An aspartate sits among hydrophobic and basic side chains on a helical face of aminopeptidase N from Gammaproteobacteria. That face is the target here, and the binder is a 126-residue nanobody. All structures and binding outcomes below come from computation, and none has been measured.

Target sequence: MAYTNIGNNLVNKHYTYSNNMTDTLAALTSATQAKLACQDNLLADFEQKWQHDGLVMDKWFALQATRPEENVLQNVIQLMDHPSFNFNNPNRLRALVGTFAGQNLKAFHAIDGSGYRFLTDILIKLNKSNPQVASRLIEPLIRFARYDNQRQTLMKRALERISETEDLSRDLFEKIEKALQ

Starting nanobody: QVQLQESGGGLVMTGGSLRLSCAVSGRTFLLFAVAWFRQAPGKEREFVSGMSWVVGETYSADSVKDRFTISRDKTKNTVYLQMNSLKPEDTAVYYCAASEEPLTRRGRTVKGYDYWGQGTQVTVSS

Here is the predicted structure of the unmutated complex.
Amino acid sequence: MAYTNIGNNLVNKHYTYSNNMTDTLAALTSATQAKLACQDNLLADFEQKWQHDGLVMDKWFALQATRPEENVLQNVIQLMDHPSFNFNNPNRLRALVGTFAGQNLKAFHAIDGSGYRFLTDILIKLNKSNPQVASRLIEPLIRFARYDNQRQTLMKRALERISETEDLSRDLFEKIEKALQ
Amino acid sequence: QVQLQESGGGLVMTGGSLRLSCAVSGRTFLLFAVAWFRQAPGKEREFVSGMSWVVGETYSADSVKDRFTISRDKTKNTVYLQMNSLKPEDTAVYYCAASEEPLTRRGRTVKGYDYWGQGTQVTVSS
Repeated sequence: MAYTNIGNNLVNKHYTYSNNMTDTLAALTSATQAKLACQDNLLADFEQKWQHDGLVMDKWFALQATRPEENVLQNVIQLMDHPSFNFNNPNRLRALVGTFAGQNLKAFHAIDGSGYRFLTDILIKLNKSNPQVASRLIEPLIRFARYDNQRQTLMKRALERISETEDLSRDLFEKIEKALQ
Repeated sequence: QVQLQESGGGLVMTGGSLRLSCAVSGRTFLLFAVAWFRQAPGKEREFVSGMSWVVGETYSADSVKDRFTISRDKTKNTVYLQMNSLKPEDTAVYYCAASEEPLTRRGRTVKGYDYWGQGTQVTVSS
């Protein structure tokens, strides 16, 4: 409690007085990963300052995707409606969705399977529009052998669901077929 | 759980239009697919149009794809089916359905959906 308030004040000062992007992002990362009280204000301030710069906003989306919050998946889904988000921009998509699936291990591998179902929905859409990006984003699912039996079952079901896609791309078909052998 | 309630059905002349609504309530954050089905008298329930809840991708049966449009209002948790150029063969009870699974080829059948509304009657007269 007391050290959390000190940490909050230090991180807020670090963000406020930073004069470069590296230190600014480090402060923002500290605020979000430690779940500090200032995190939402700093995230909003960063968004307001940088919403015109897509490369900077990619870092903001990635930060949002890695938050250790119980509702992070709902937040990720809502952020897909953000004015700066563009599903057809591969870098923007990887920053939000790729980071969630690849880096937020707790949320992506939630035992209710919601992370796997979310990625499935994304991949089905990408199968039509950008199968090469889909082939890269499917990687967290095809690695199911690394996980316990319950998660392996859920991940295999997600792969089987993707394989039911109309006009499944060769890129996805080959990866899914190899994984399910 | 999830509750679905359809509205907007009724009697309409051939060539007319109707807009069906489906209010979705309950644990809606679990949903990944919503769809409209219909069942004419003496026939099996058939897929009409579906939508990915998350990404908004839509799919419609070939028989209606040029005339019916599925859409949603994210703020009201409501799904719509805009039906234009209605024909007597469109006469049916229309059902809203929802699934916790993404919309795929399998999700275009009754078995792909666990949550159903009670249906709304659409009658298209000659």

Numbering runs sequentially along each chain, without an antibody scheme. The aspartate is target Asp121, initially hydrogen-bonded to binder Ser52. All three binding loops, CDR1, CDR2 and CDR3, reach the target. Each variant is made from the running best, which begins as the starting nanobody.

## Variant 1

Q: Do Phe32→Ser and Arg108→Lys affect binding?

A: They don't appear to: predicted binding is about the same, and neither is kept. In CDR1, Ser32 trades packing against target Arg117 and Phe118 for a hydrogen bond to Asp121, which may compensate, although binder Ser52 loses its own bond there. In CDR3, position 108 gives up its salt bridge to target Glu166.

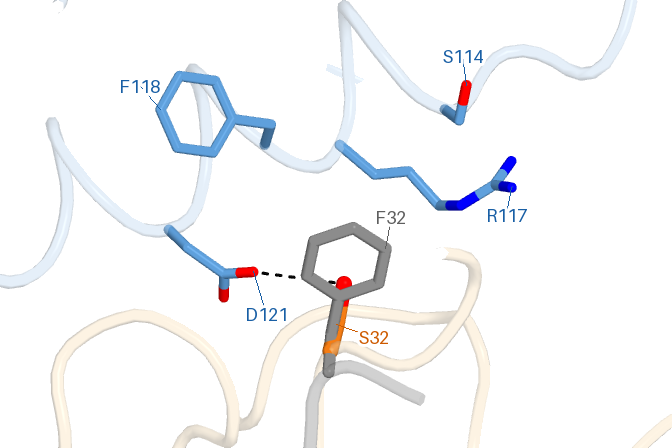
Phe32→Ser is shown with the old side chain gray, the new one orange, and target Ser114, Arg117, Phe118 and Asp121 blue. In every panel, a dashed line is a polar contact in that particular model; the text follows the consensus of the predictions, so the two can differ.

## Variant 2

Q: Does the variant with Pro102→His and Thr104→Leu lose affinity?

A: Yes, predicted affinity falls sharply. In CDR3, Pro102 rests against target Arg117 and Thr120, whereas histidine meets Ile124 and hydrogen-bonds to Asp121. Leu104 keeps target Ile124 but exchanges Arg161 for Glu164. Proline's rigid ring may shape the loop, though either substitution could be responsible.

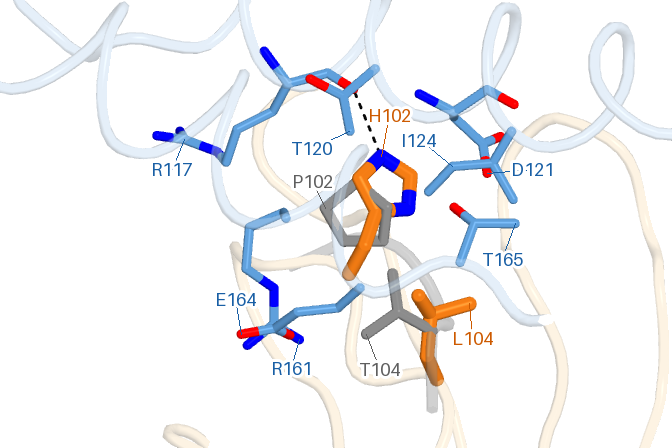
Pro102→His and Thr104→Leu appear with target Arg117, Thr120, Asp121, Ile124, Arg161 and Glu164.

## Variant 3

Q: Do Phe32→Val and Ser52→Met compromise binding?

A: Yes, modelled binding is severely compromised. The variant cannot be placed reliably, so its contacts are unknown. Valine may be too small to cover target Arg117 and Phe118, and methionine in CDR2 lacks the hydroxyl that serine offers Asp121.

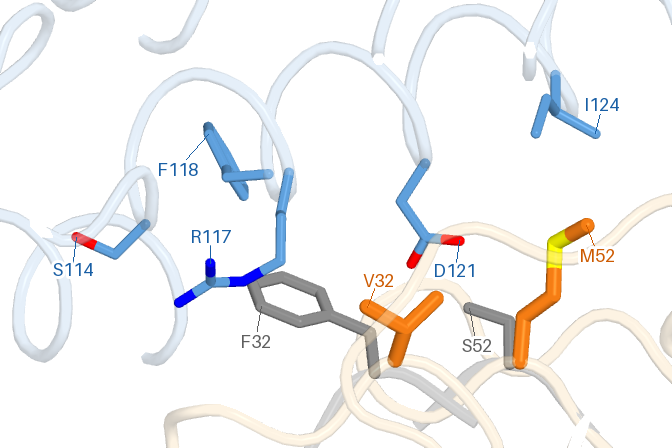
Phe32→Val and Ser52→Met appear with target Arg117, Phe118, Asp121 and Ile124.

## Variant 4

Q: In which direction, if any, does Val54→Ile move binding?

A: Upward: predicted binding improves, and this becomes the running best. Valine in CDR2 touches target Ile77 and Phe118, while isoleucine touches Ile77 and Met80. Its extra carbon plausibly fills this hydrophobic patch better. Binder Glu101 also gains contact with target Arg117.

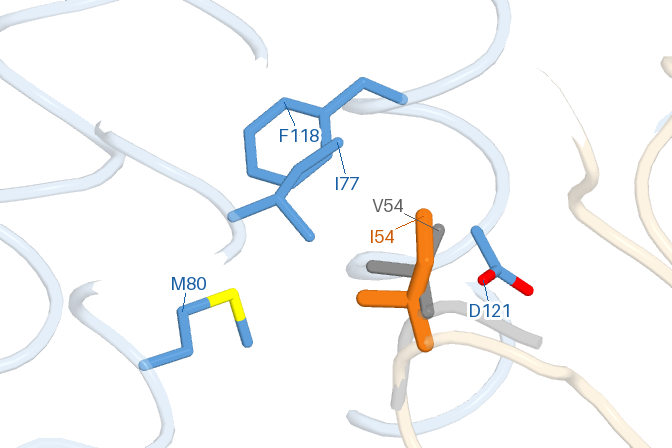
Val54→Ile appears with target Ile77, Met80, Phe118 and Asp121.

## Variant 5

Q: Do Ile54→Asn and Arg106→His alter binding?

A: Apparently not: computed binding holds, and Ile54 stays. Asn54 keeps target Ile77 but loses Met80, so reaching Met80 seems dispensable, at least in this pairing. In CDR3, His106 still lies against target Glu164, without arginine's salt bridge.

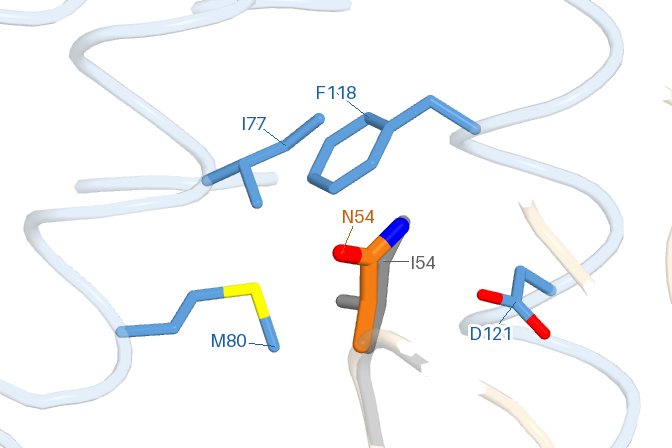
Ile54→Asn appears with target Ile77, Met80 and Phe118.

## Variant 6

Q: Is affinity lost with Ser52→Gly and Ile54→Val?

A: Yes, the predicted loss is large. Gly52 loses the hydrogen bond and only grazes target Asp121, while Val54 shifts from Met80 back to Phe118. Undoing the earlier gain probably explains some of the drop, and the missing hydroxyl may add to it.

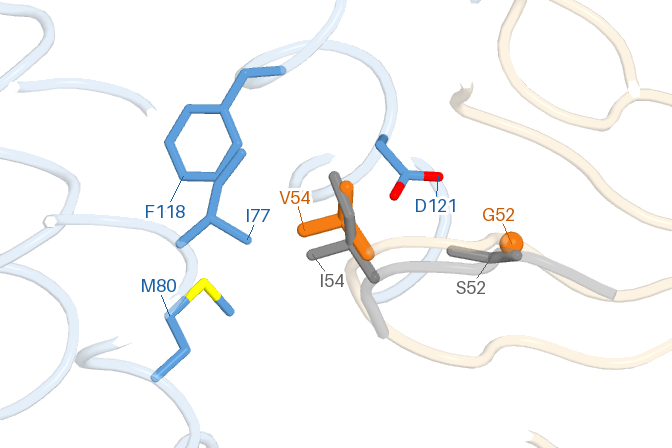
Ser52→Gly and Ile54→Val appear with target Ile77, Met80, Phe118 and Asp121.

## Variant 7

Q: Do Glu101→Gln and Arg105→Ser impair binding?

A: No, modelled binding is intact, and the running best is unchanged. In CDR3, Gln101 stays against target Arg161 but loses that salt bridge and the Arg117 contact. Arg105 only brushes target Glu164, whereas serine hydrogen-bonds to the Glu166 backbone. The bridge may matter little, or the effects may cancel.

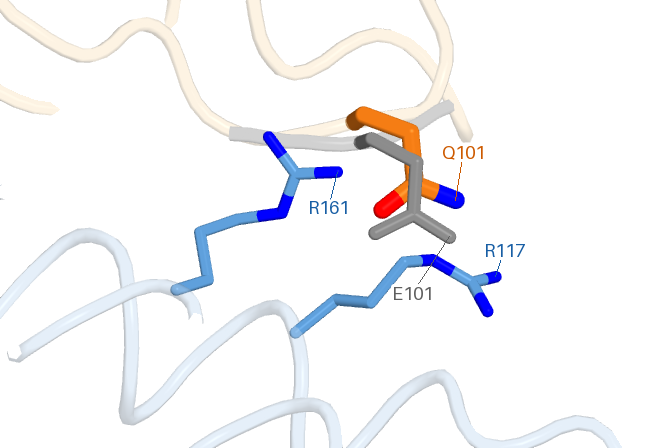
Glu101→Gln appears with target Arg117 and Arg161.

## Variant 8

Q: Which way, if either, does binding shift with Phe32→Gln?

A: Downward: predicted binding deteriorates greatly. The phenyl ring spans target Arg117, Phe118 and Asp121, while glutamine reaches only Arg117. It seems to surrender the ring's packing without gaining the Asp121 hydrogen bond that serine makes here.

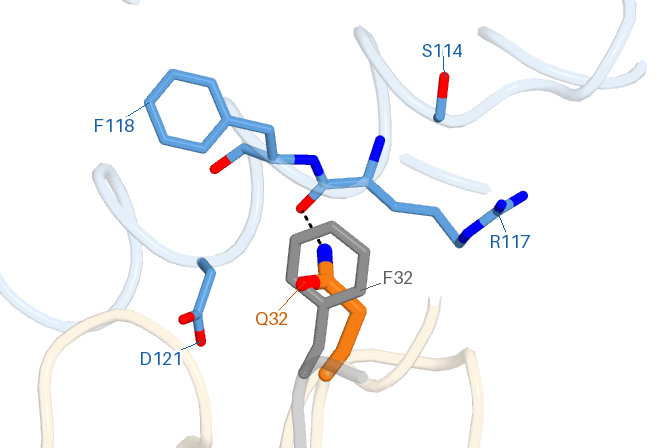
Phe32→Gln appears with target Arg117, Phe118 and Asp121.

## Variant 9

Q: Does Arg105→Asp affect binding?

A: It seems to: computed binding weakens. In place of a glancing contact with target Glu164, aspartate bonds to the Glu166 backbone, as serine does, but also brings negative charge beside that glutamate. Repulsion is a likely cost, and binder Arg108 loses its salt bridge to the same residue.

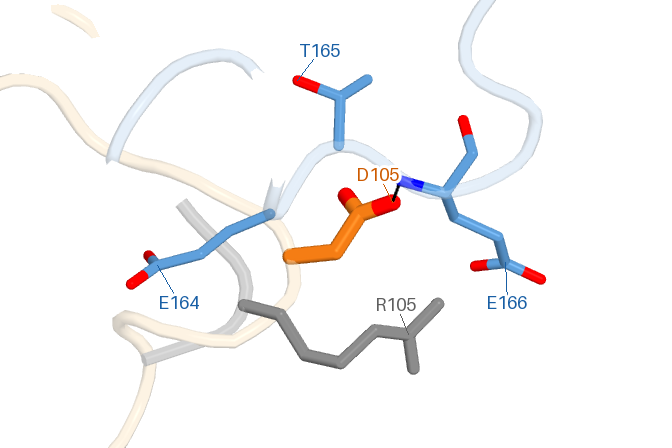
Arg105→Asp appears with target Glu164, Thr165 and Glu166.

## Variant 10

Q: Does the variant with Val55→Ile and Thr104→Asn lose affinity?

A: Yes, predicted affinity drops steeply. In CDR2, Ile55 keeps target Lys125 and adds Asp121. Thr104 touches target Arg161 and hydrogen-bonds to Glu164, whereas asparagine touches Glu164 and bonds to the Arg161 backbone. Binder Phe29 also leaves target Gln74. These modest shifts don't readily explain so large a loss.

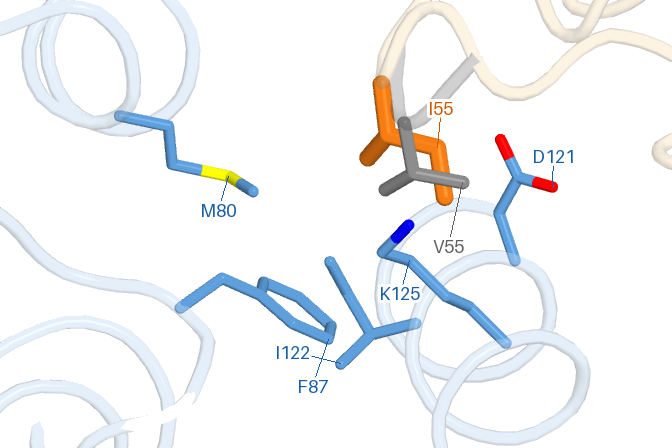
Val55→Ile appears with target Asp121, Ile122 and Lys125.

## Variant 11

Q: Do Phe32→Gln and Pro102→Tyr compromise binding?

A: Yes, predicted binding suffers heavily, and no dependable pose emerges. Both original rings lie against target Arg117 and Asp121. Since Gln32 is already damaging alone, tyrosine's share cannot be judged.

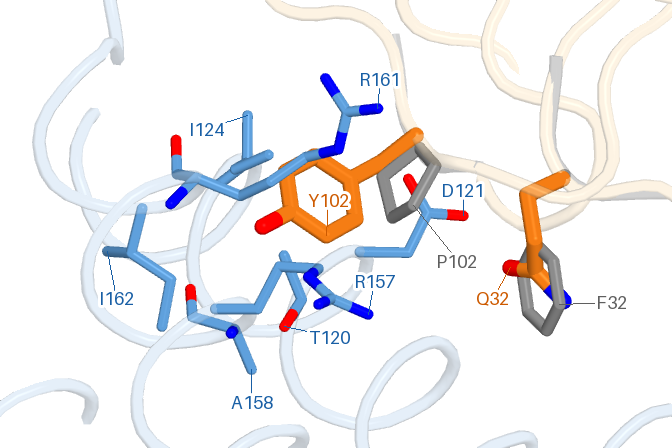
The Pro102→Tyr and Phe32→Gln variant is laid onto the earlier design's pose, with target Thr120, Asp121, Ile124 and Arg161.

## Variant 12

Q: In which direction, if any, do Phe29→Gln and Glu100→Asn move binding?

A: Downward: modelled binding deteriorates. Position 29 in CDR1 still touches target Gln74, and position 100 in CDR3 keeps its backbone hydrogen bond to Arg117. The cost may be indirect, as binder Glu101 loses target Arg117 and binder Pro102 loses target Asp121.

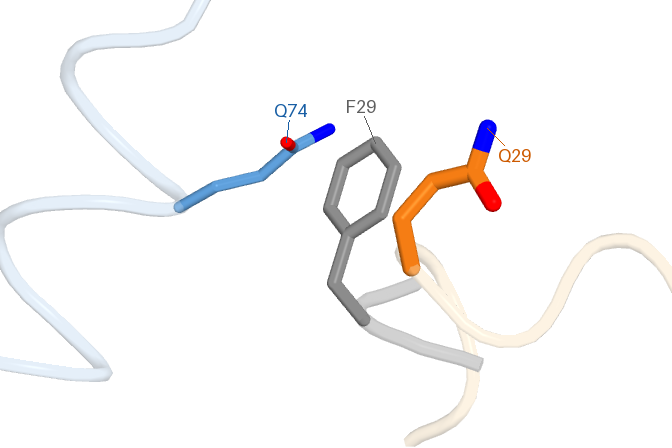
Phe29→Gln appears with target Gln74.

## Variant 13

Q: Do Tyr59→His and Arg106→Tyr change binding?

A: They don't seem to: predicted binding is similar, and neither is kept. Tyr59 in CDR2 only skims target Ile124, and histidine makes no lasting contact. Tyr106 lies against target Arg161 and Glu164, perhaps offsetting the lost Glu164 salt bridge.

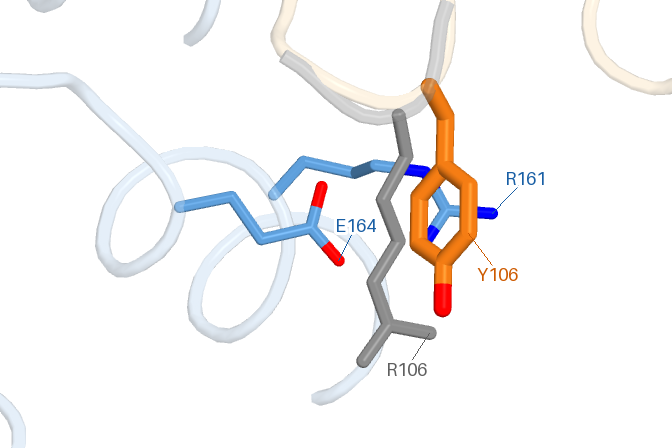
Arg106→Tyr appears with target Arg161 and Glu164.

## Variant 14

Q: Is affinity lost with Ser52→Arg and Gly56→Lys?

A: No, predicted affinity rises, and both join Ile54 in the running best. Where serine offers a hydrogen bond, Arg52 forms a salt bridge with target Asp121, bonds to its backbone and leans on Ile124. Gly56 has no stable partner, but lysine pairs with target Asp81. Matching these acids with positive charges plausibly outweighs the lost bridge between binder Glu57 and target Lys128, though neither substitution is tested alone.

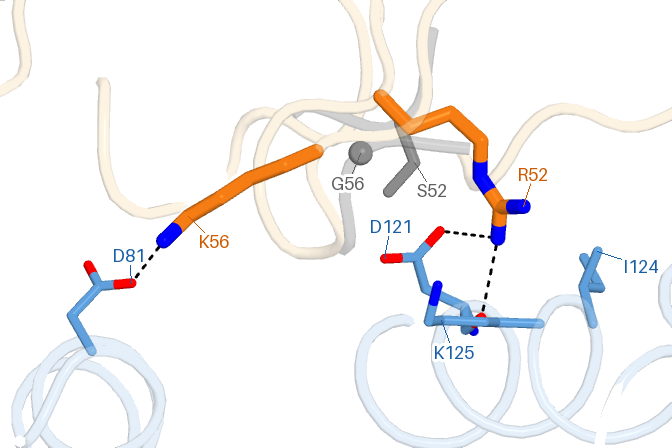
Ser52→Arg and Gly56→Lys appear with target Asp81, Asp121, Ile124 and Lys125.

## Variant 15

Q: Do Arg52→Thr and Ile54→Glu impair binding?

A: Yes, computed binding is far weaker, with no trustworthy pose. Threonine cannot form the salt bridge to target Asp121, and glutamate would bring charge to the hydrophobic Ile77, Met80 and Phe118. Either could account for the loss.

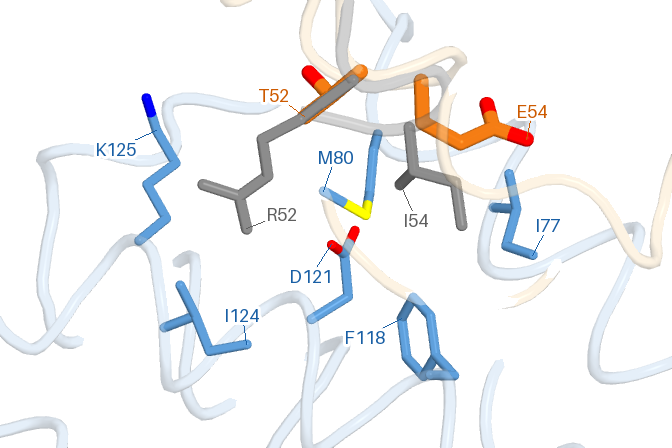
The Ile54→Glu and Arg52→Thr variant is laid onto the earlier design's pose, with target Ile77, Met80, Phe118 and Asp121.

## Variant 16

Q: Which way, if either, does binding shift with Arg52→Glu and Glu57→Pro?

A: Downward: predicted binding falls a long way, and the pose is uncertain. Glu52 would probably repel target Asp121. Pro57 cannot keep the salt bridge to target Lys125 and may distort CDR2.

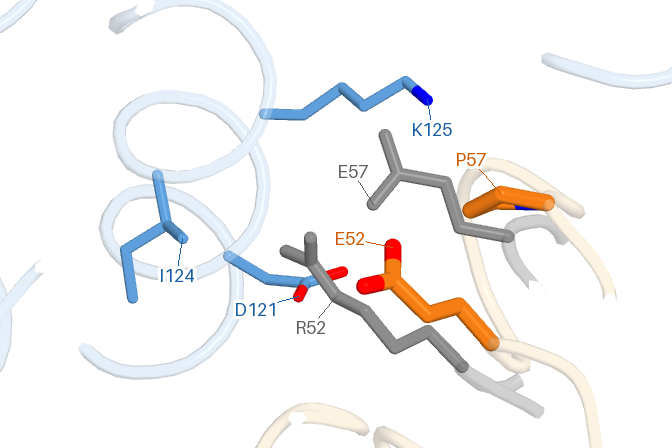
Arg52→Glu and Glu57→Pro appear with target Asp121, Ile124 and Lys125.

## Variant 17

Q: Does Val55→Leu affect binding?

A: It doesn't appear to: modelled binding is about level, so Val55 stays. Leucine retains target Lys125 and adds Phe87, Asp121 and Ile122. Touching more of the target does not always improve the prediction.

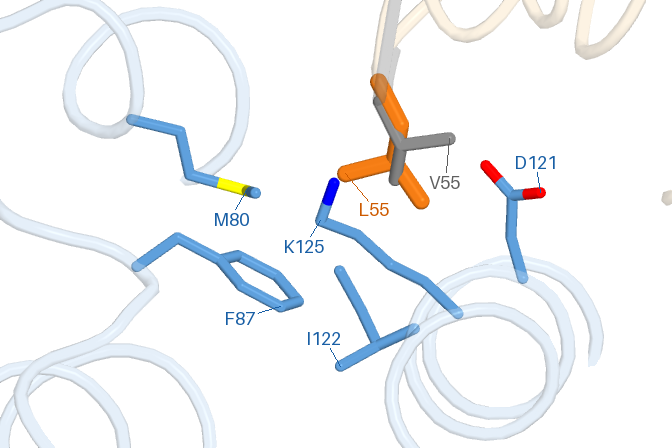
Val55→Leu appears with target Phe87, Asp121, Ile122 and Lys125.

## Variant 18

Q: Does the Val110→Thr variant lose affinity?

A: No, predicted affinity is preserved, and the running best stands. Neither side chain at this CDR3 position makes lasting contact with the target, which probably explains the tolerance.

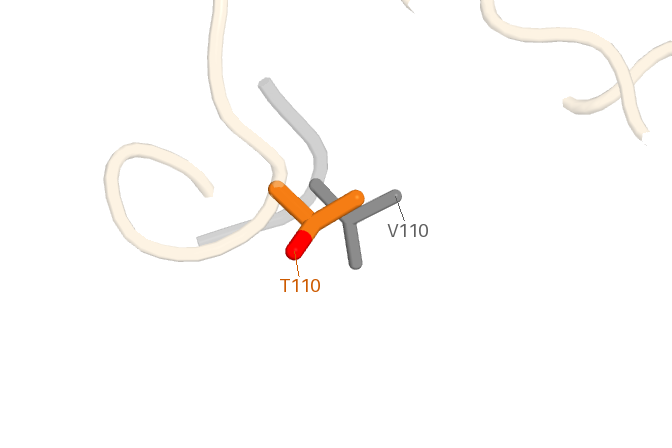
Val110→Thr is shown with no target residue close enough to draw.

## What the target wants

The overall best is variant 14, which carries Ser52→Arg, Val54→Ile and Gly56→Lys, all in CDR2. It is predicted to bind far better than the start, with a confidently modelled interface.

Final nanobody: QVQLQESGGGLVMTGGSLRLSCAVSGRTFLLFAVAWFRQAPGKEREFVSGMRWIVKETYSADSVKDRFTISRDKTKNTVYLQMNSLKPEDTAVYYCAASEEPLTRRGRTVKGYDYWGQGTQVTVSS

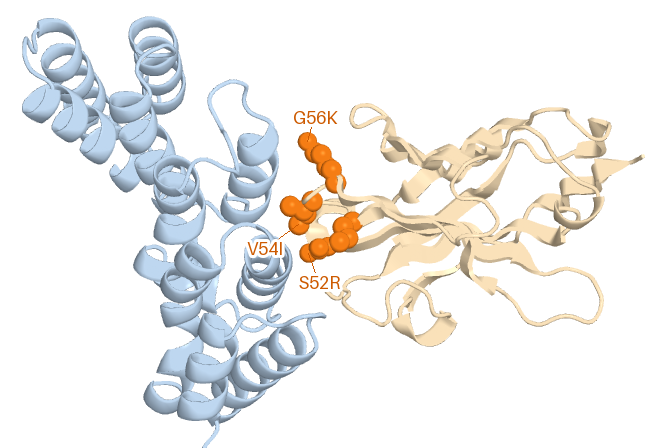
The final complex shows the target in pale blue and the binder in pale orange, with Ser52→Arg, Val54→Ile and Gly56→Lys as orange spheres.

The predictions favor long, positive side chains together at binder positions 52 and 56, facing target Asp121 and Asp81. At 54, they prefer isoleucine to valine against target Ile77, Met80 and Phe118, although asparagine is tolerated in one pairing. They also favor keeping binder Phe32 across target Arg117, Phe118 and Asp121, with serine the only replacement seen in a variant that holds level. The case for retaining binder Phe29, Glu57, Glu100, Pro102 and Thr104 is less certain, since it rests on paired substitutions.

The clearest things to avoid in the binder are glutamine at 32 and aspartate at 105. Acids at 52 or 54 also look unfavorable, though each comes with a second substitution. Position 106 appears permissive, and leucine at 55 or threonine at 110 brings no predicted gain.